Minibinder variants against bacterial ribonuclease VapC

The target was the bacterial ribonuclease VapC: MYLLDTNIISDTRRPERTNSGLQQWLADKDPAAFYTSAIVMMELERGVLGIERKDQAQGAILRQWLEDTVKPAFSGRILPIDEATAEICAALHIPDRSPENDAWIAATAKQHRLILVTRNTADFERTGVKLFNPFTD

The starting minibinder was: MITFFQLLDLIAAFFREYGDTSEEARAKLKAELVEKYGGKRPAKVRRSFDAAWDLFREHFLAQ

In silico complex, binder last:
Amino acid sequence: MYLLDTNIISDTRRPERTNSGLQQWLADKDPAAFYTSAIVMMELERGVLGIERKDQAQGAILRQWLEDTVKPAFSGRILPIDEATAEICAALHIPDRSPENDAWIAATAKQHRLILVTRNTADFERTGVKLFNPFTD
Amino acid sequence: MITFFQLLDLIAAFFREYGDTSEEARAKLKAELVEKYGGKRPAKVRRSFDAAWDLFREHFLAQ
């Protein structure tokens, strides 16, 4: 069971540009095994909102992708923040503060014993979360 | 090999263009995508298509 981070989901938007390792890994797995987090959804929404302000046509394309592809793909598998998440997340800021959104994402994965799927495994090594990088060179 | 996300995106685009979610439309689109993307593993693409179509219907048609 896997938690997909923001960069993984974003990389799927243009299939012709999707990393071949990620493409094959996604094609090989049961999609019911794919989870994400409320924080990842917030990051995706924030990105779409930003583009909608700058470029209405491109913003509409991204909005359609988020609403019609991403949200249905993860329906019932977008994990919320709760008190247990908060306790785990707090521990990730001790002794040193971590980037806030990354800490919430890692805490969500730890809470549910999910493998965090990310290109940037180094950013999460100190969290103790199980990690997988599907990208190939 | 086509991913579940790509199949769902293609199904959503088909609905936006034609507005047709009938079993006849399902069978036609499924056959087309399996022929185009099935390659060496057409049964896998058939299963992924069925999962994507059911999610599409659940999400958009229940509104």

Nothing here was measured at the bench; structures and binding effects alike are computed predictions.

Next to the starting design, the R16K mutant was predicted to bind the target worse. Binder Arg16, on helix 1, had formed a salt bridge with target Asp68 while resting against and hydrogen-bonding to target Gln64. With lysine, the binder could not be placed reliably. The charge was unchanged, so arginine's reach or its broad guanidinium group probably mattered. Arg16 stayed.

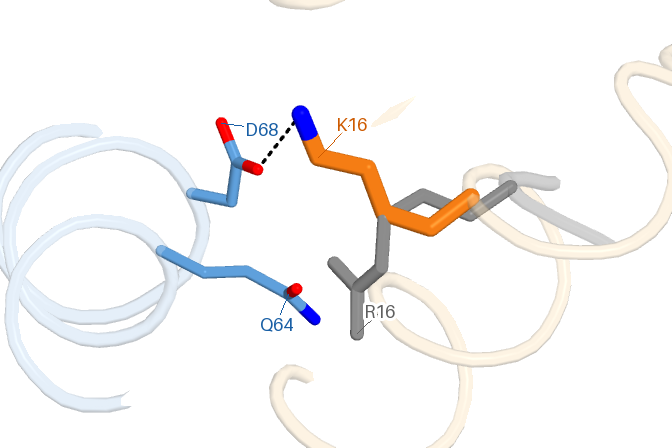
R16K beside target Gln64 and Asp68, with the old side chain in gray, the new one in orange and target residues in blue. Here and below, any dashes link polar atoms that lie close in one sampled model; the discussion ignores those that don't recur across predictions.

The F56E mutant's predicted affinity, compared with that of the running best, was higher. Binder Phe56, on helix 3, had made no lasting contact, whereas glutamate lay against target Pro72. Binder His59 also gained a hydrogen bond to target Asp68, although binder Phe4 lost contact with target Ala73 and binder Arg16 lost its hydrogen bond to target Gln64. Removing the aromatic ring may have let helix 3 settle more favorably. This mutant became the running best.

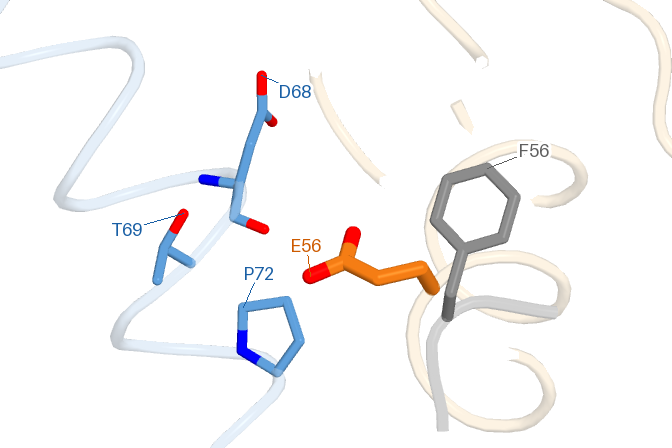
F56E with target Asp68, Thr69 and Pro72.

The next mutant carried T3L and L55V, and the computed verdict was destabilizing for binding. Binder Thr3 had touched target Gln23, Leu26 and Ala27, and leucine kept only the first two. Binder Val55 met target Pro72 more fully than leucine had, but binder Glu56 came off that proline. Binder Phe5 also lost target Phe34, and binder Lys44 lost a hydrogen bond to the backbone of target Asp28. Neither swap could be blamed alone, and both were dropped.

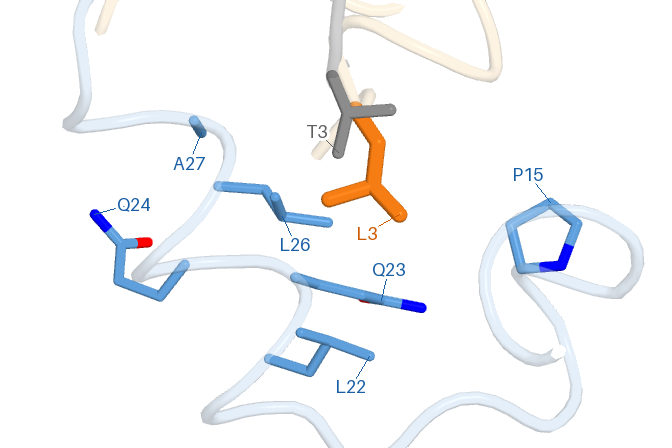
T3L among target Pro15, Leu22, Gln23, Gln24, Leu26 and Ala27.

Against the running best, the Q6E mutant was predicted to bind far worse. Binder Gln6, on helix 1, had leaned on target Pro15 and hydrogen-bonded to target Gln23. The mutant gave no dependable model of the complex. Glutamate has nearly the same shape, which suggested that the site needed the amide's hydrogen-bond donor or tolerated a negative charge poorly. Gln6 was retained.

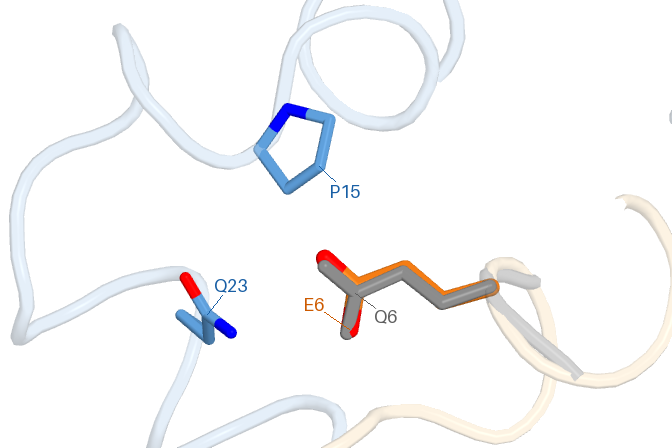
Q6E laid onto the earlier design's pose, near target Pro15 and Gln23.

For the R16G mutant, modelled affinity was far lower than that of the running best. Glycine removed the binder side chain that had paired with target Asp68 and lain along target Gln64, and no convincing binding arrangement emerged. Glycine also tends to loosen helices, so a less stable helix 1 may have added to the cost. The swap was discarded.

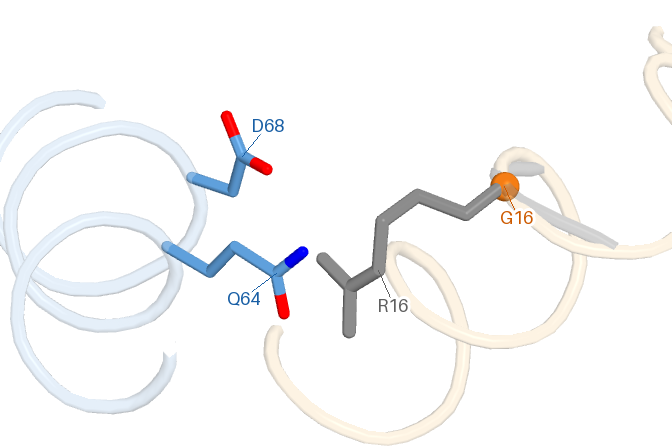
R16G superimposed on the earlier design's pose, with target Gln64 and Asp68.

The H59Y swap was computed to be strongly destabilizing for binding. Binder His59, on helix 3, had hydrogen-bonded to target Asp68 and the backbone of target Glu67, and had touched target Pro72. With tyrosine, the binder's position became uncertain. The larger ring plausibly did not fit so near the target's backbone, and histidine stayed.

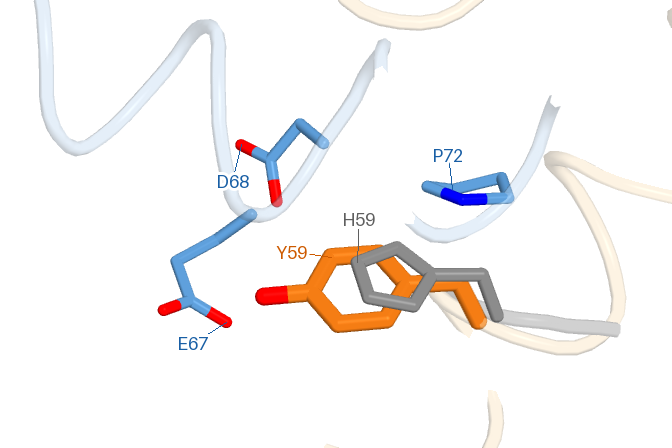
H59Y placed on the earlier design's pose, beside target Glu67, Asp68 and Pro72.

Next to the running best, the mutant with L55V and H59N was predicted to bind about equally well. Binder Asn59 still touched target Pro72 but lacked histidine's hydrogen bonds. Binder Val55 gained contact with the same proline as binder Glu56 lost it, and binder Leu8 reached target Thr69. Either those hydrogen bonds were dispensable or the new packing offset their loss. The running best was unchanged.

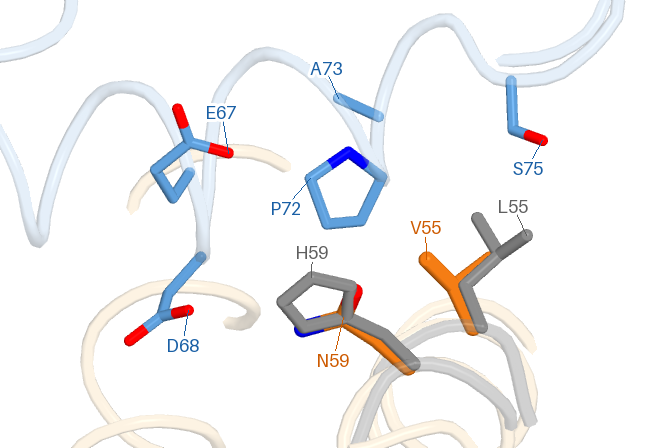
H59N and L55V with target Glu67, Asp68, Pro72, Ala73 and Ser75.

With R47K and L55A together, predicted affinity was higher than that of the running best. On helix 3, binder Arg47 had lacked a consistent partner, while lysine formed a salt bridge with target Asp30. Binder Ala55 sat against target Pro72, which leucine had only grazed, perhaps because a smaller side chain allowed a closer approach. The binder's Phe4 and Leu8 picked up the target's Ala73 and Thr69, respectively, and binder Arg16 regained its hydrogen bond to target Gln64, though binder Lys44 lost one to the backbone of target Ala27. Both swaps were carried forward, their separate contributions unknown.

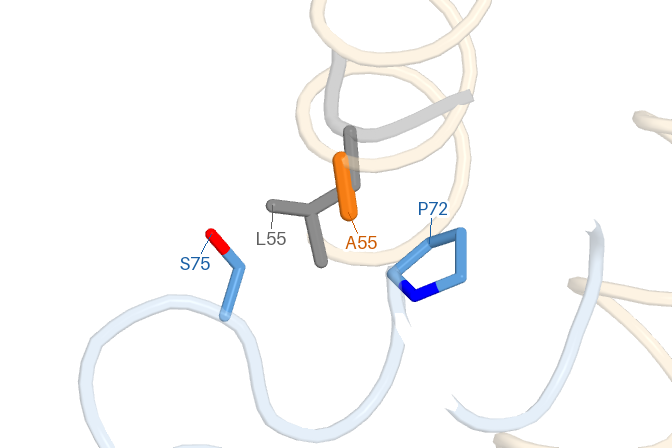
L55A next to target Pro72 and Ser75.

For the E56Y mutant, the computed verdict was strongly destabilizing for binding. Binder Tyr56 touched target Pro72 as glutamate had, but binder Ala55 lost that proline and binder His59 lost its hydrogen bond to target Asp68. New contacts from the binder's Leu8, Lys44 and His59 to the target's Pro72, Ala27 backbone and Lys71, respectively, did not compensate. Phenylalanine had also fared worse than glutamate here, suggesting that an aromatic ring disturbed the seating of helix 3. Glu56 remained.

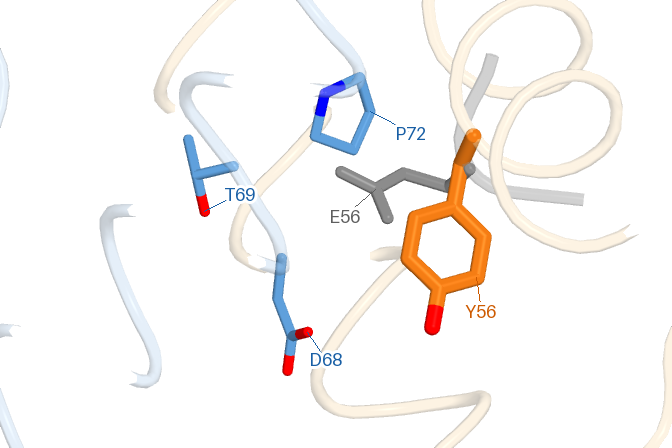
E56Y with target Asp68, Thr69 and Pro72.

Compared with the running best, the F4Y mutant was predicted to bind better. Binder Phe4, on helix 1, had rested on target Pro31 and Ala73. Tyrosine kept both, added target Phe34 and hydrogen-bonded to the backbone of target Ala73, while binder Leu8 lost target Thr69. The hydroxyl appeared to supply a polar anchor without sacrificing the ring's packing. This mutant became the running best.

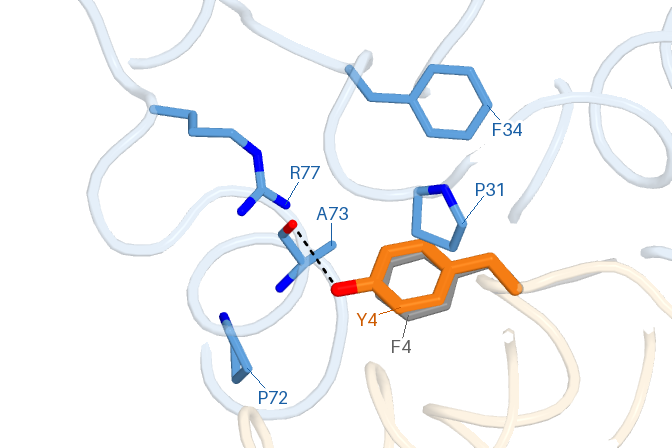
F4Y among target Pro31, Phe34, Pro72, Ala73 and Arg77.

The mutant combining R16N and E56S had a lower expected affinity than the running best. Binder Asn16 made a hydrogen bond to target Asp68 in place of the salt bridge and no longer reached target Gln64. Binder Ser56 only brushed target Pro72, and binder Tyr4 lost target Phe34. Both shorter side chains gave up contact, so either could have contributed, and neither was kept.

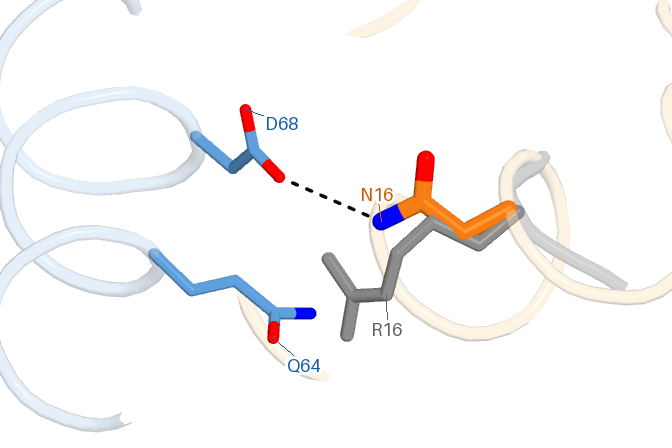
R16N beside target Gln64 and Asp68.

The I2V swap was computed to be roughly neutral for binding. Binder Ile2, in the N-terminal loop, had scarcely met target Ala27, and valine did the same. Binder Met1 gained some packing against target Gln23, to no evident benefit. A side chain so peripheral probably contributed little, and Ile2 was left in place.

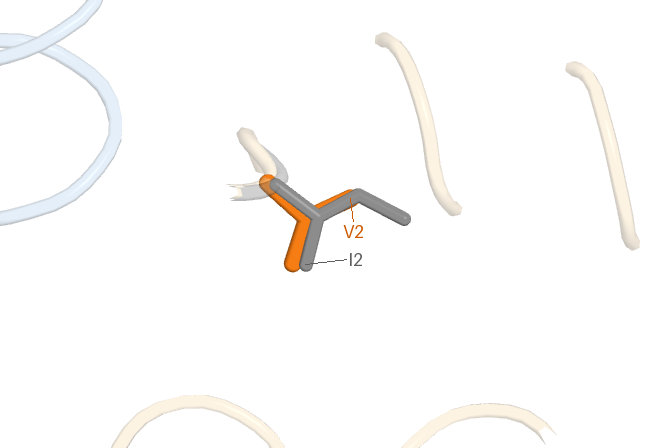
I2V, with no target residue close enough to be drawn.

Next to the running best, the R16L mutant was predicted to bind far worse. Binder Leu16 preserved the packing against target Gln64 but could not pair with target Asp68. Binder Tyr4 lost target Phe34, and a salt bridge gained between binder Lys44 and target Asp28 did not make up the difference. Taken with the lysine, glycine and asparagine mutants, this suggested that the position needed both arginine's charge and its geometry. The swap was rejected.

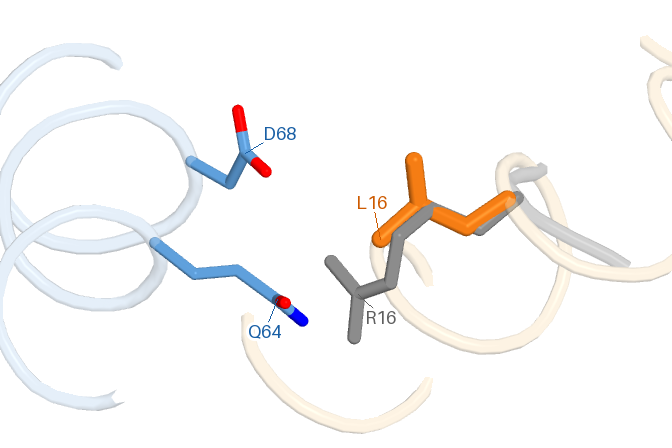
R16L beside target Gln64 and Asp68.

The D9L mutant's modelled affinity was far below that of the running best. Binder Asp9, on helix 1, had both touched and hydrogen-bonded to target Thr69. With leucine, no trustworthy placement of the binder was found. Leucine is similar in size but its side chain cannot accept a hydrogen bond, so the polar interaction was probably important. Asp9 stayed.

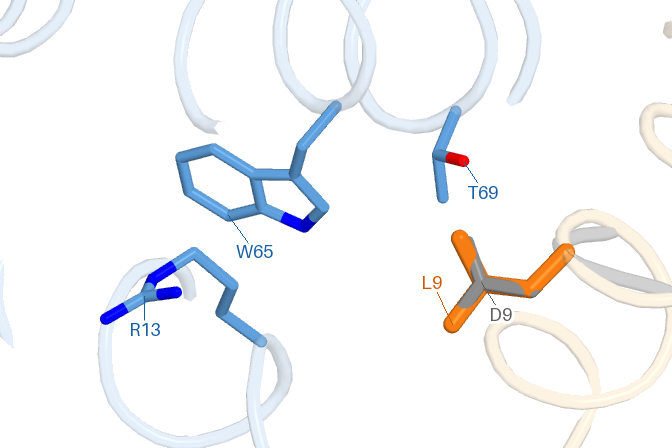
D9L laid onto the earlier design's pose, near target Arg13, Trp65 and Thr69.

For the Q63K mutant, the computed verdict was about neutral for binding. Binder Gln63, at the C-terminus, had only skimmed target Asp68, and lysine found no stable partner. A positive charge near an acidic residue brought no evident gain, perhaps because the chain end was too mobile. The swap was not carried forward.

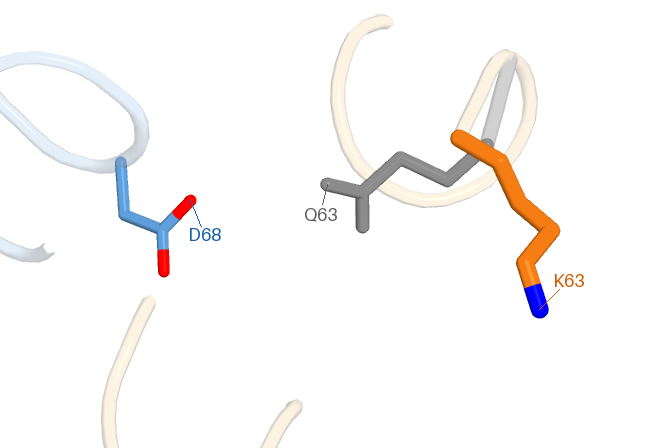
Q63K with target Asp68.

Against the running best, the mutant with K44H and H59K was predicted to bind far worse. Binder Lys44 had lain against target Asp28 and hydrogen-bonded to its backbone, while binder His59 had engaged target Glu67, Asp68 and Pro72. The mutant complex was too uncertain for its contacts to be read. Altering both ends of helix 3 may have removed support on each side, but the effects could not be separated. Both swaps were dropped.

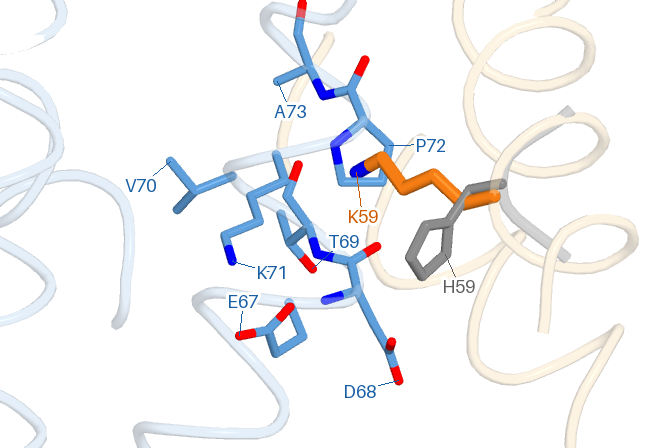
H59K superimposed on the earlier design's pose, alongside target Glu67 through Ala73.

The best design overall carried F4Y, R47K, L55A and F56E. It was predicted to bind far better than the start, with a confidently modelled interface. Its sequence was: MITYFQLLDLIAAFFREYGDTSEEARAKLKAELVEKYGGKRPAKVRKSFDAAWDAEREHFLAQ

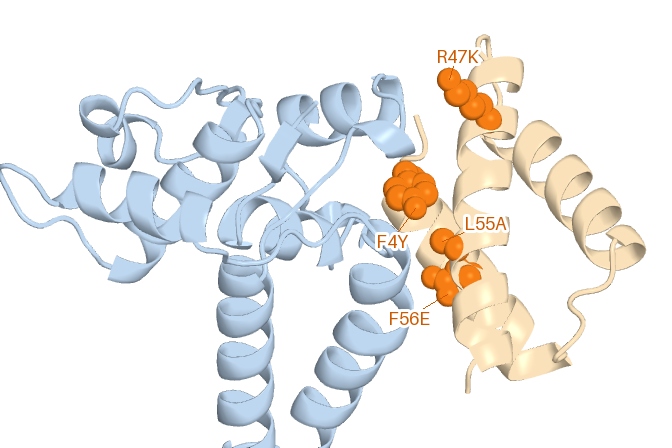
The whole final complex, with the target in pale blue, the binder in pale orange and the side chains that differ from the start as orange spheres.

The predictions favored an aromatic core on the binder's helix 1. Binder Tyr4 covered target Pro31, Phe34 and Ala73 and added a hydrogen bond to the target's backbone. Binder Phe5, never varied, lay against target Leu4, Thr12, Leu26, Phe34, Ala73 and Phe74, with binder Thr3 and Leu8 adding packing on either side. Along the same helix, the predictions favored specific polar partners: binder Gln6 for target Gln23, binder Asp9 for target Thr69 and binder Arg16 for target Asp68. Even the conservative Q6E and R16K swaps lowered predicted binding.

On the binder's helix 3, the favored arrangement placed a small Ala55, a nonaromatic Glu56 and a compact, polar His59 around target Pro72. Basic side chains faced the target's acids, with binder Lys44 and the nearby loop's Arg41 at target Asp28, and binder Lys47 at target Asp30, although Lys47 and Ala55 were only tested together. In the binder, the predictions argued against replacing Arg16, putting an acid at position 6 or a hydrophobic residue at 9, and placing phenylalanine or tyrosine at 56 or tyrosine at 59. The swaps tried near its ends, at positions 2 and 63, made little predicted difference.